A tryptophan sits in a surface loop of protein MNN4 from Lasiodiplodia, close to a histidine and an arginine. Together with neighbouring strands and helices, this loop forms the site for a helical minibinder of 65 residues. Every structure and effect described here is predicted, and none rests on a binding measurement.

Target sequence: MDGGTIAAAASTIHYALSAKGVEYGIVGGSAVSLLCAHYGLGQRSTNDIDLIIIPDREKNLDASTISKALYEEYPQYFTKIDQYGVQIPAVLIGGELGHAEVEIFDIDAWPHRRQYDLRDPDNDRVTLQVNQYPISVLSPRWIVREKILSQHQRQGAQKEKSDILDIKMLLPLLDDGALKFDTNERIEALNALLAKEPDLRGQLQEKIVCPAVFDAKVANPEI

Starting binder: DEILKEVIAFVKEEAKTNPDKDDLLAKAGAKLEELQAEKGEDDDEMLQKAAYILSILIDDLIAAQ

The binder's third helix supplies most of the starting interface, including Tyr52, which lies across the target's strands. Its first helix meets the target's Tyr84, and its second reaches the target's Arg57, Asp62 and Ala109. Each candidate is built on the best design so far and compared with it.

## Candidate 1: position 53

Following Ile53Met, predicted binding to the target is essentially unaltered. In the binder's third helix, Ile53 rests against the target's Tyr84 and Val86. Methionine keeps Val86 but exchanges Tyr84 for Gln83, while the binder's Ile8 loses the target's Tyr84 and its Tyr52 loses Phe105. Another hydrophobic side chain seems tolerable in this setting, but the starting design stays.

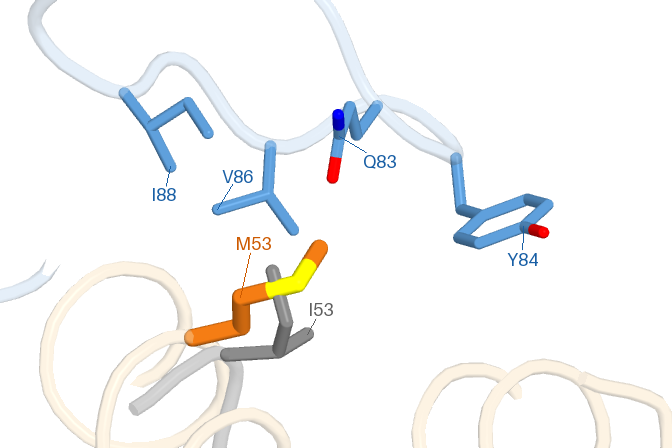
Ile53Met beside target Gln83, Tyr84 and Val86, with the old side chain gray, the new one orange and the target's residues blue. Throughout, dashed lines are the polar contacts of just the one model drawn; the text counts only contacts that most of the models share.

## Candidate 2: positions 44, 53 and 56

With Asp44Ile + Ile53Tyr + Ile56Gln applied, binding is expected to be greatly reduced. The complex cannot be modelled reliably, so the new contacts are unknown. These third-helix mutations remove the charge that pairs with the target's Arg113 and replace both isoleucines beside its Val86 with more polar residues. Any of them could be responsible, and none is kept.

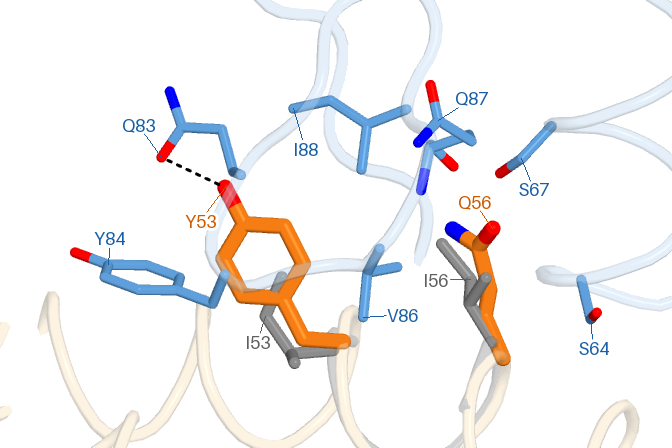
Ile56Gln and Ile53Tyr near target Ser64, Tyr84 and Val86.

## Candidate 3: position 52

The sequence containing Tyr52Arg is predicted to bind more loosely. The tyrosine lies against the target's Ile88 and the strand from Val102 to Phe105, and hydrogen-bonds to Ser67 and the Val102 backbone. Arginine retains only Ile88 and Glu103 from that set. It forms salt bridges with Glu101 and Glu103 and a hydrogen bond to Gln83, but the binder's Lys49 loses its own links to Glu101 and Gln83. Borrowing a neighbour's partners probably cannot repay the loss of a well-fitted ring, and Tyr52 stays.

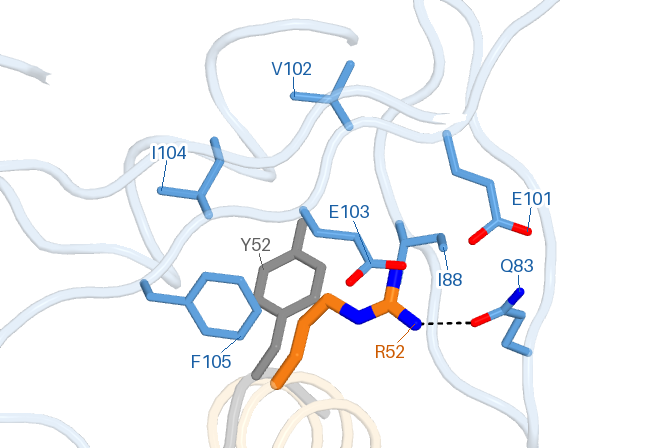
Tyr52Arg with target Gln83, Ile88, Glu101 and Glu103.

## Candidate 4: position 47

Leu47Met stabilizes the modelled complex. In the third helix, leucine only grazes the target's Arg113, whereas methionine brushes both Arg113 and Trp110. The binder's Asp44 gains a hydrogen bond to the target's Gln153, although it also approaches the like-charged Glu146. The direct contacts are too light to explain the gain, which may come from a small adjustment of the helix. This becomes the best design so far.

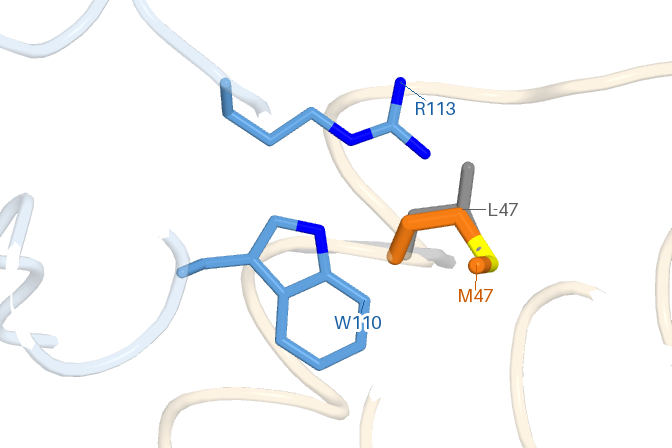
Leu47Met beside target Trp110 and Arg113.

## Candidate 5: position 41

Glu41Thr likely makes the binder neither tighter nor looser. Glu41, in the loop before the third helix, has no lasting contact with the target, and threonine merely skims the target's Gln153. A position so peripheral probably has little to gain or lose. The mutation is not carried forward.

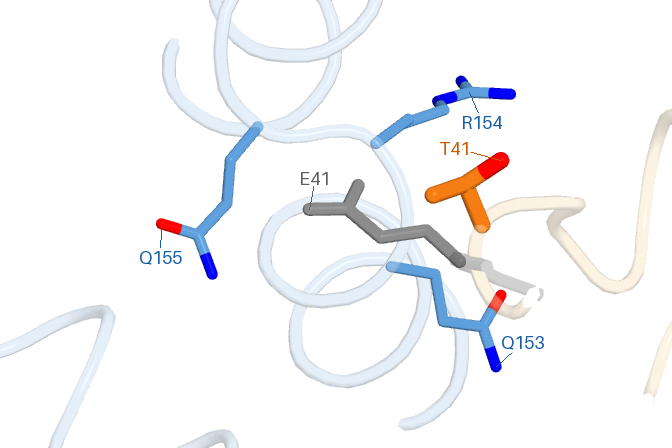
Glu41Thr near target Gln153, Arg154 and Gln155.

## Candidate 6: position 1

Following Asp1Phe, computed binding is about the same. At the binder's amino terminus, aspartate both touches the target's Tyr84 and hydrogen-bonds to it. Phenylalanine keeps only the packing. The binder's Lys5 loses Tyr84, while its Gln36 gains a hydrogen bond to the target's Arg113. These exchanges appear to cancel, and Asp1 remains.

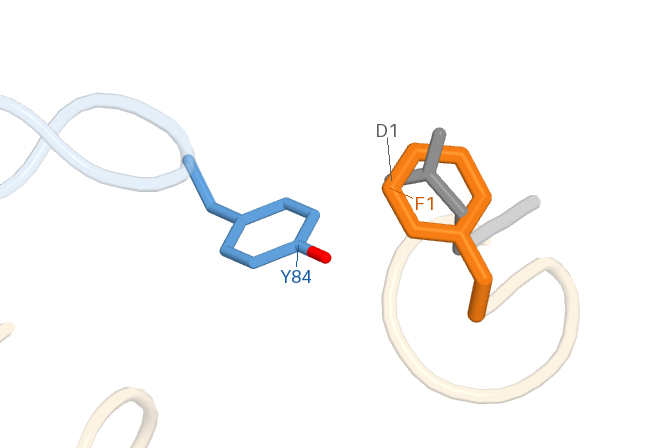
Asp1Phe next to target Tyr84.

## Candidate 7: positions 33, 41, 44 and 59

With Glu33Asp + Glu41Ala + Asp44Leu + Asp59Asn applied, predicted binding is reduced. The binder's Asp44 has a salt bridge to the target's Arg113 and hydrogen bonds to Gln115 and Gln153. Leucine gives these up for a nonpolar contact with Ser150. In the second helix, the shorter Asp33 loses a light touch on the Trp110 loop. Ala41 makes no steady contact, and Asn59 preserves the hydrogen bond to the target's Ser64. Losing the polar network at position 44 is the likeliest cause, though it is not isolated. The set is dropped.

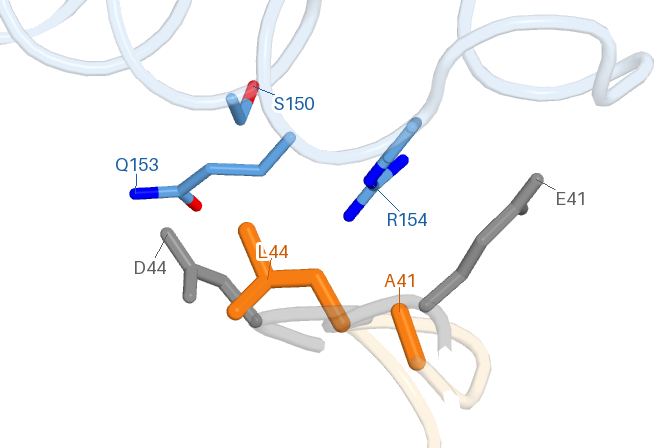
Asp44Leu and Glu41Ala near target Ser150, Gln153 and Arg154, with the old binder laid onto the new pose.

## Candidate 8: position 47

The sequence containing Met47Ile is expected to bind about as tightly. Isoleucine leans on the target's Arg113, replacing methionine's faint contacts with Arg113 and Trp110. The position evidently accepts more than one hydrophobic shape, although the contacts do not explain why leucine fares less well. Met47 is retained.

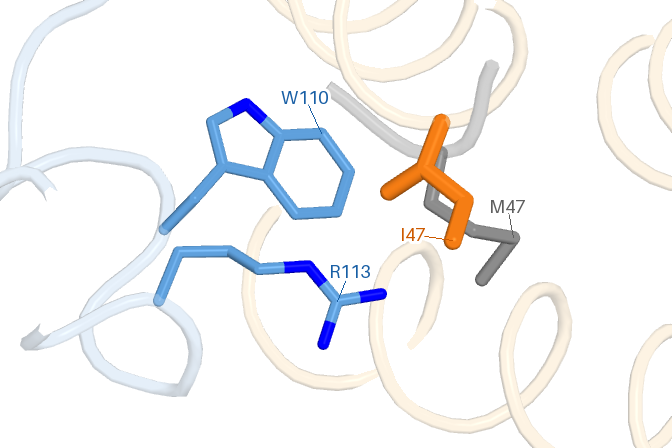
Met47Ile beside target Trp110 and Arg113.

## Candidate 9: positions 22, 42, 51 and 56

Asp22Glu + Asp42Gly + Ala51Arg + Ile56Gly strongly destabilizes the predicted complex. Glu22 fails to keep the salt bridge to the target's Arg57, and Gly42 forfeits one to Arg113. Arg51 still meets the target's Trp110, as alanine does. Gly56 leaves little against the target's Ser64 and Val86, and glycine also tends to weaken a helix. The blame cannot be divided among these mutations, and all are discarded.

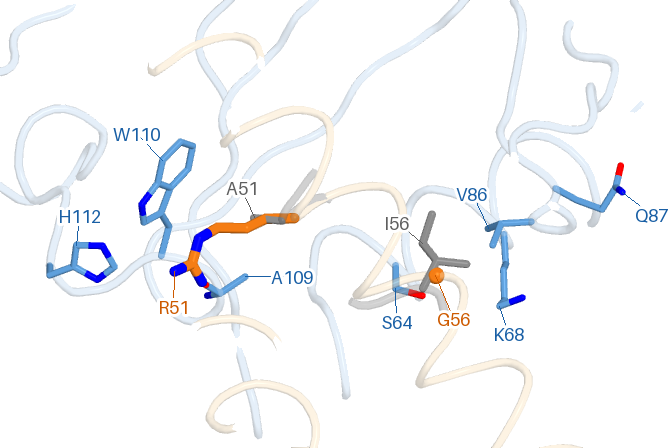
Ile56Gly and Ala51Arg with target Ser64, Val86 and Trp110.

## Candidate 10: positions 44, 47 and 56

Asp44Lys + Met47Gln + Ile56Thr likely makes a much looser binder. Lys44 pairs with the target's Glu146 but abandons Arg113 and the hydrogen bonds to Gln115 and Gln153. Gln47 does hydrogen-bond to Arg113. The smaller Thr56 keeps the target's Val86 but loses Ser64, and the binder's Tyr52 parts from the target's Ser67. The new polar contacts apparently cannot offset losses at both ends of the third helix, so none of this is kept.

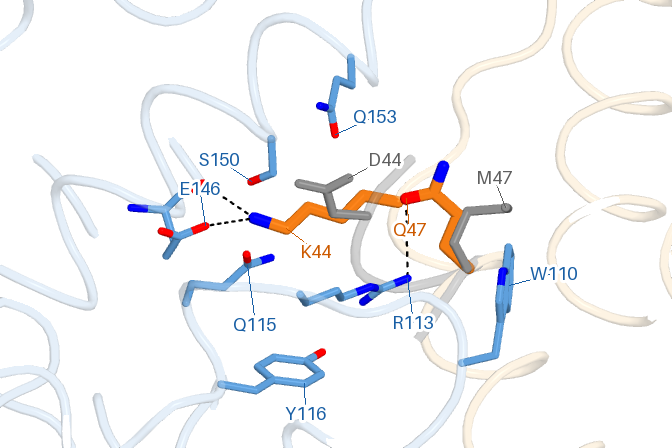
Asp44Lys and Met47Gln with target Arg113, Glu146 and Gln153.

## Candidate 11: positions 5, 41 and 48

Following Lys5Arg + Glu41Arg + Gln48Met, predicted binding is enhanced. Arg5 lies against the target's Tyr84 as lysine does, and Arg41 only brushes Gln153 and Gln155. Met48, in the third helix, keeps glutamine's contacts with the target's Phe105 and Tyr116 and also reaches its Ile52. The binder's Ala51 now meets Phe105, and its Glu33 pairs with the target's Arg113. A nonpolar chain plausibly suits this hydrophobic patch better than an amide, but Met48 is not tested alone. All three mutations enter the best design so far.

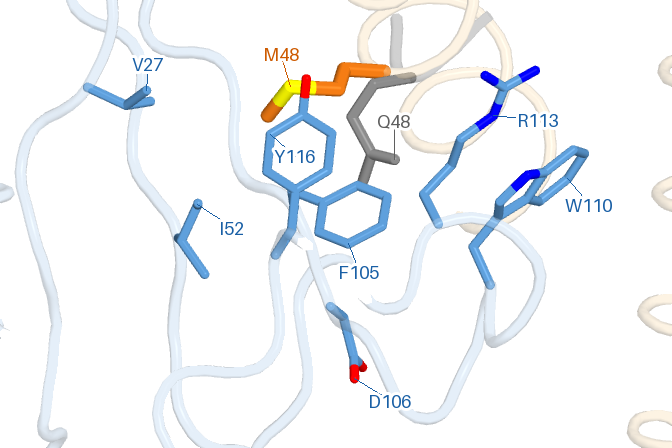
Gln48Met among target Ile52, Phe105, Trp110 and Tyr116.

## Candidate 12: position 53

With Ile53Met applied to this newer design, binding is presumably reduced. Methionine touches the target's Gln83, Tyr84 and Val86, but the binder's Ile8 again loses Tyr84. This time the second helix is affected, as Leu25 leaves the target's Ala109 and Glu33 stops resting against His112. The cost may therefore be indirect, which would explain how a mutation can be neutral in one design and harmful in another. Ile53 stays.

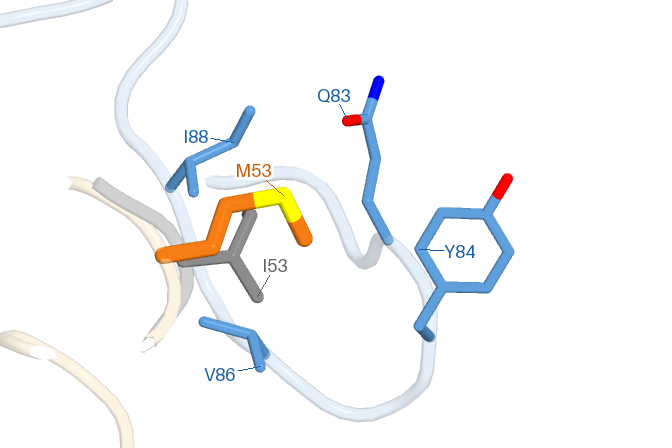
Ile53Met with target Gln83, Tyr84, Val86 and Ile88.

## Candidate 13: positions 4, 21, 29 and 42

The sequence containing Leu4Ile + Lys21Arg + Gly29Ile + Asp42Glu is predicted to bind more tightly. Ile4 preserves the contact with the target's Tyr84, and Arg21 the salt bridge to Asp62. Glu42 gives up the salt bridge to Arg113. In the second helix, Ile29 presses against the target's Trp110, which glycine hardly reaches. The binder's Asp44 also comes to touch Trp110, and its Glu33 trades Arg113 for hydrogen bonds to Trp110 and His112. Better enclosure of the tryptophan is a reasonable explanation, though no single mutation can claim it. The whole set is carried forward.

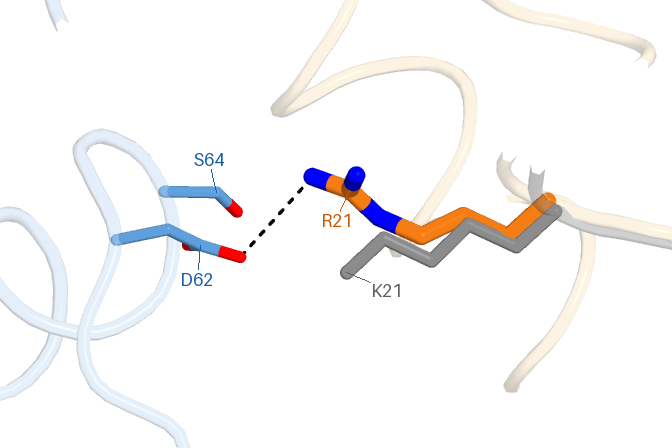
Lys21Arg near target Asp62 and Ser64.

## Candidate 14: positions 1, 8 and 47

Asp1Met + Ile8Trp + Met47Ile greatly destabilizes the modelled complex. Met1 still touches the target's Tyr84, hydrogen-bonding through the backbone, and Ile47 still meets Trp110. Trp8, however, loses isoleucine's contact with Tyr84, as does the binder's Arg5. Since positions 1 and 47 tolerate change in earlier candidates, suspicion falls on the bulky tryptophan, which may disturb the seating of the first helix. The set is rejected.

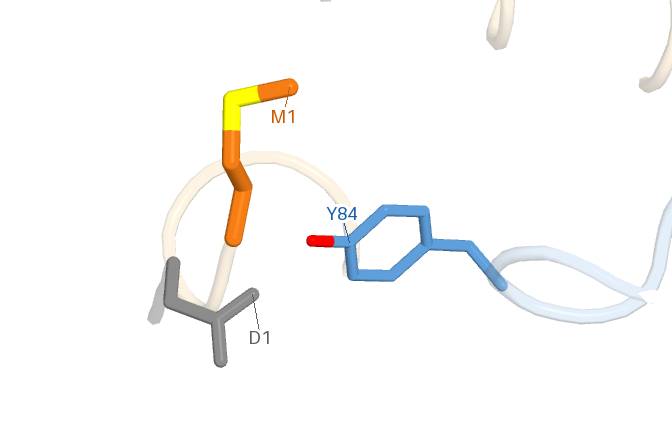
Asp1Met next to target Tyr84.

## Candidate 15: positions 25, 44 and 53

Leu25Asp + Asp44Glu + Ile53Met likely makes the binder much looser. Asp25 loses leucine's nonpolar contact with the target's Ala109. Glu44 keeps the salt bridge to Arg113 but not the hydrogen bonds to Tyr116 and Gln153, which suggests that length matters here as well as charge. Met53 touches Gln83, Tyr84 and Val86, as it does in its unfavorable solo test. Each may contribute, and none is adopted.

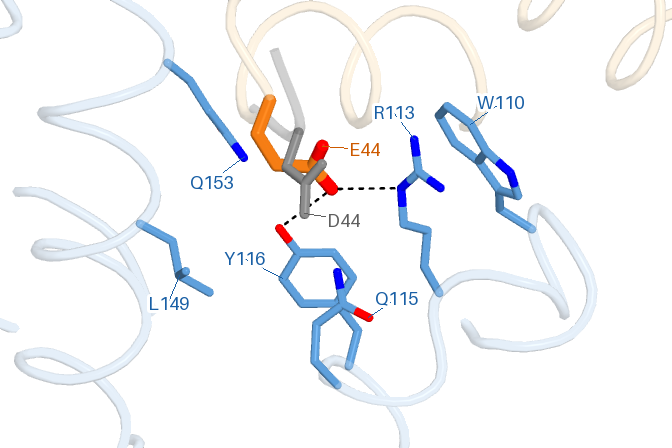
Asp44Glu with target Arg113, Tyr116 and Gln153.

## Candidate 16: positions 22, 59 and 60

Following Asp22Leu + Asp59Gln + Asp60Gly, computed binding is sharply reduced. Leu22 cannot pair with the target's Arg57, nor Gly60 with its Lys68. Gln59 is rid of the like charge near the target's Asp62, but touches Ser64 without aspartate's hydrogen bond. Together these polar links probably secure this edge of the interface, and the aspartates remain.

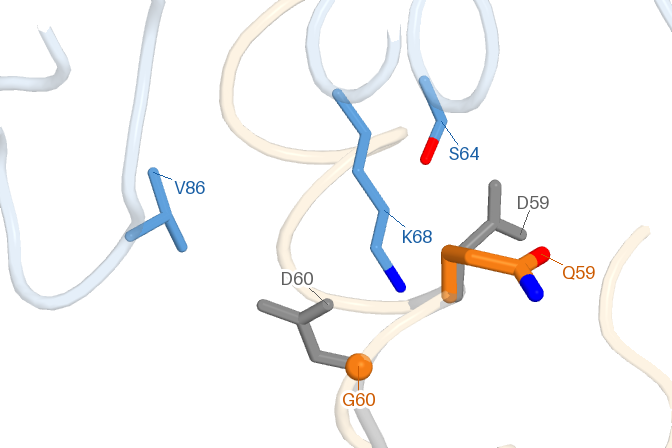
Asp59Gln and Asp60Gly near target Ser64, Lys68 and Val86.

## Candidate 17: position 43

With Asp43Glu applied, binding is presumably maintained. This loop aspartate only grazes the target's Gln153 and Arg154, whereas the longer glutamate forms a salt bridge with Arg154. Meanwhile, the binder's Glu45 loses its salt bridge to the target's Lys159. One ion pair seems simply to replace another, and Asp43 stays.

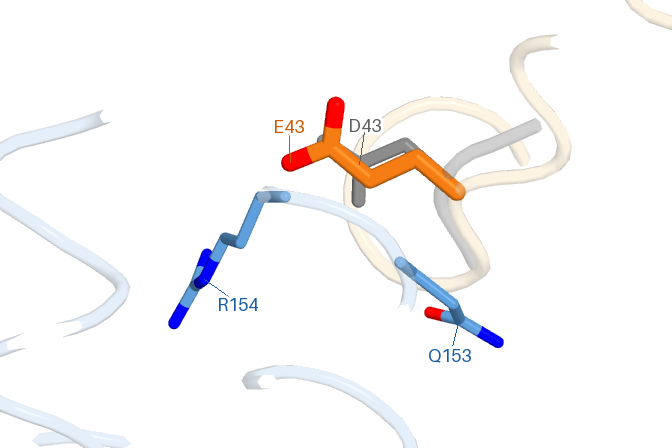
Asp43Glu beside target Gln153 and Arg154.

## Candidate 18: position 33

The sequence containing Glu33Pro is expected to bind more loosely. Glutamate hydrogen-bonds to the target's Trp110 and His112, while proline has no lasting contact. Proline also lacks the backbone amide hydrogen that the second helix needs, so distortion may add to the loss. Glu33 is kept.

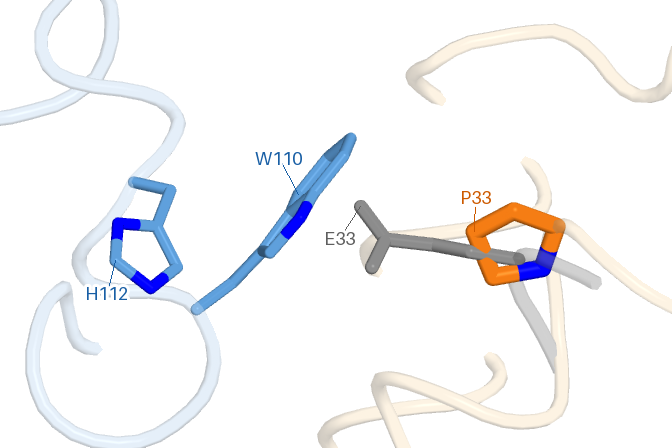
Glu33Pro near target Trp110 and His112.

## What the target asks of a binder

The best design overall is candidate 13, which carries Leu4Ile + Lys5Arg + Lys21Arg + Gly29Ile + Glu41Arg + Asp42Glu + Leu47Met + Gln48Met. Its interface is modelled with confidence, and it is predicted to bind far better than the starting design.

Final binder: DEIIREVIAFVKEEAKTNPDRDDLLAKAIAKLEELQAEKGREDDEMMMKAAYILSILIDDLIAAQ

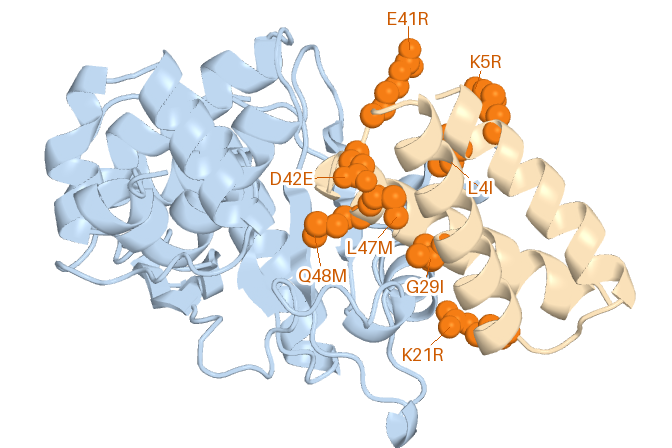
The whole final complex, with the target pale blue, the binder pale orange and the side chains that differ from the start as orange spheres.

The predictions favor a largely hydrophobic centre. The binder's Tyr52 supplies a ring and a hydroxyl against the target's strands and Ser67. Isoleucines at binder positions 53 and 56 cover the target's Val86, and those at 4 and 8 meet its Tyr84. Nonpolar side chains at binder positions 29, 47 and 48 surround the target's Trp110, with Met48 extending to Phe105 and Tyr116.

Around this centre, they favor polar residues of the right reach. The binder's Asp44 links the target's Arg113, Tyr116 and Gln153, and its Glu33 bonds to Trp110 and His112. Aspartates at binder positions 22 and 60 face the target's Arg57 and Lys68. Binder positions 1, 41 and 43 appear more permissive.

Single mutations argue against arginine at binder position 52, proline at 33 and, in the later design, methionine at 53. Combined mutations argue, less directly, against replacing Asp22, Asp44 or Ile56, enlarging Ile8, or putting a charge at position 25. A new salt bridge offers little predicted benefit when it displaces an existing one or costs close packing.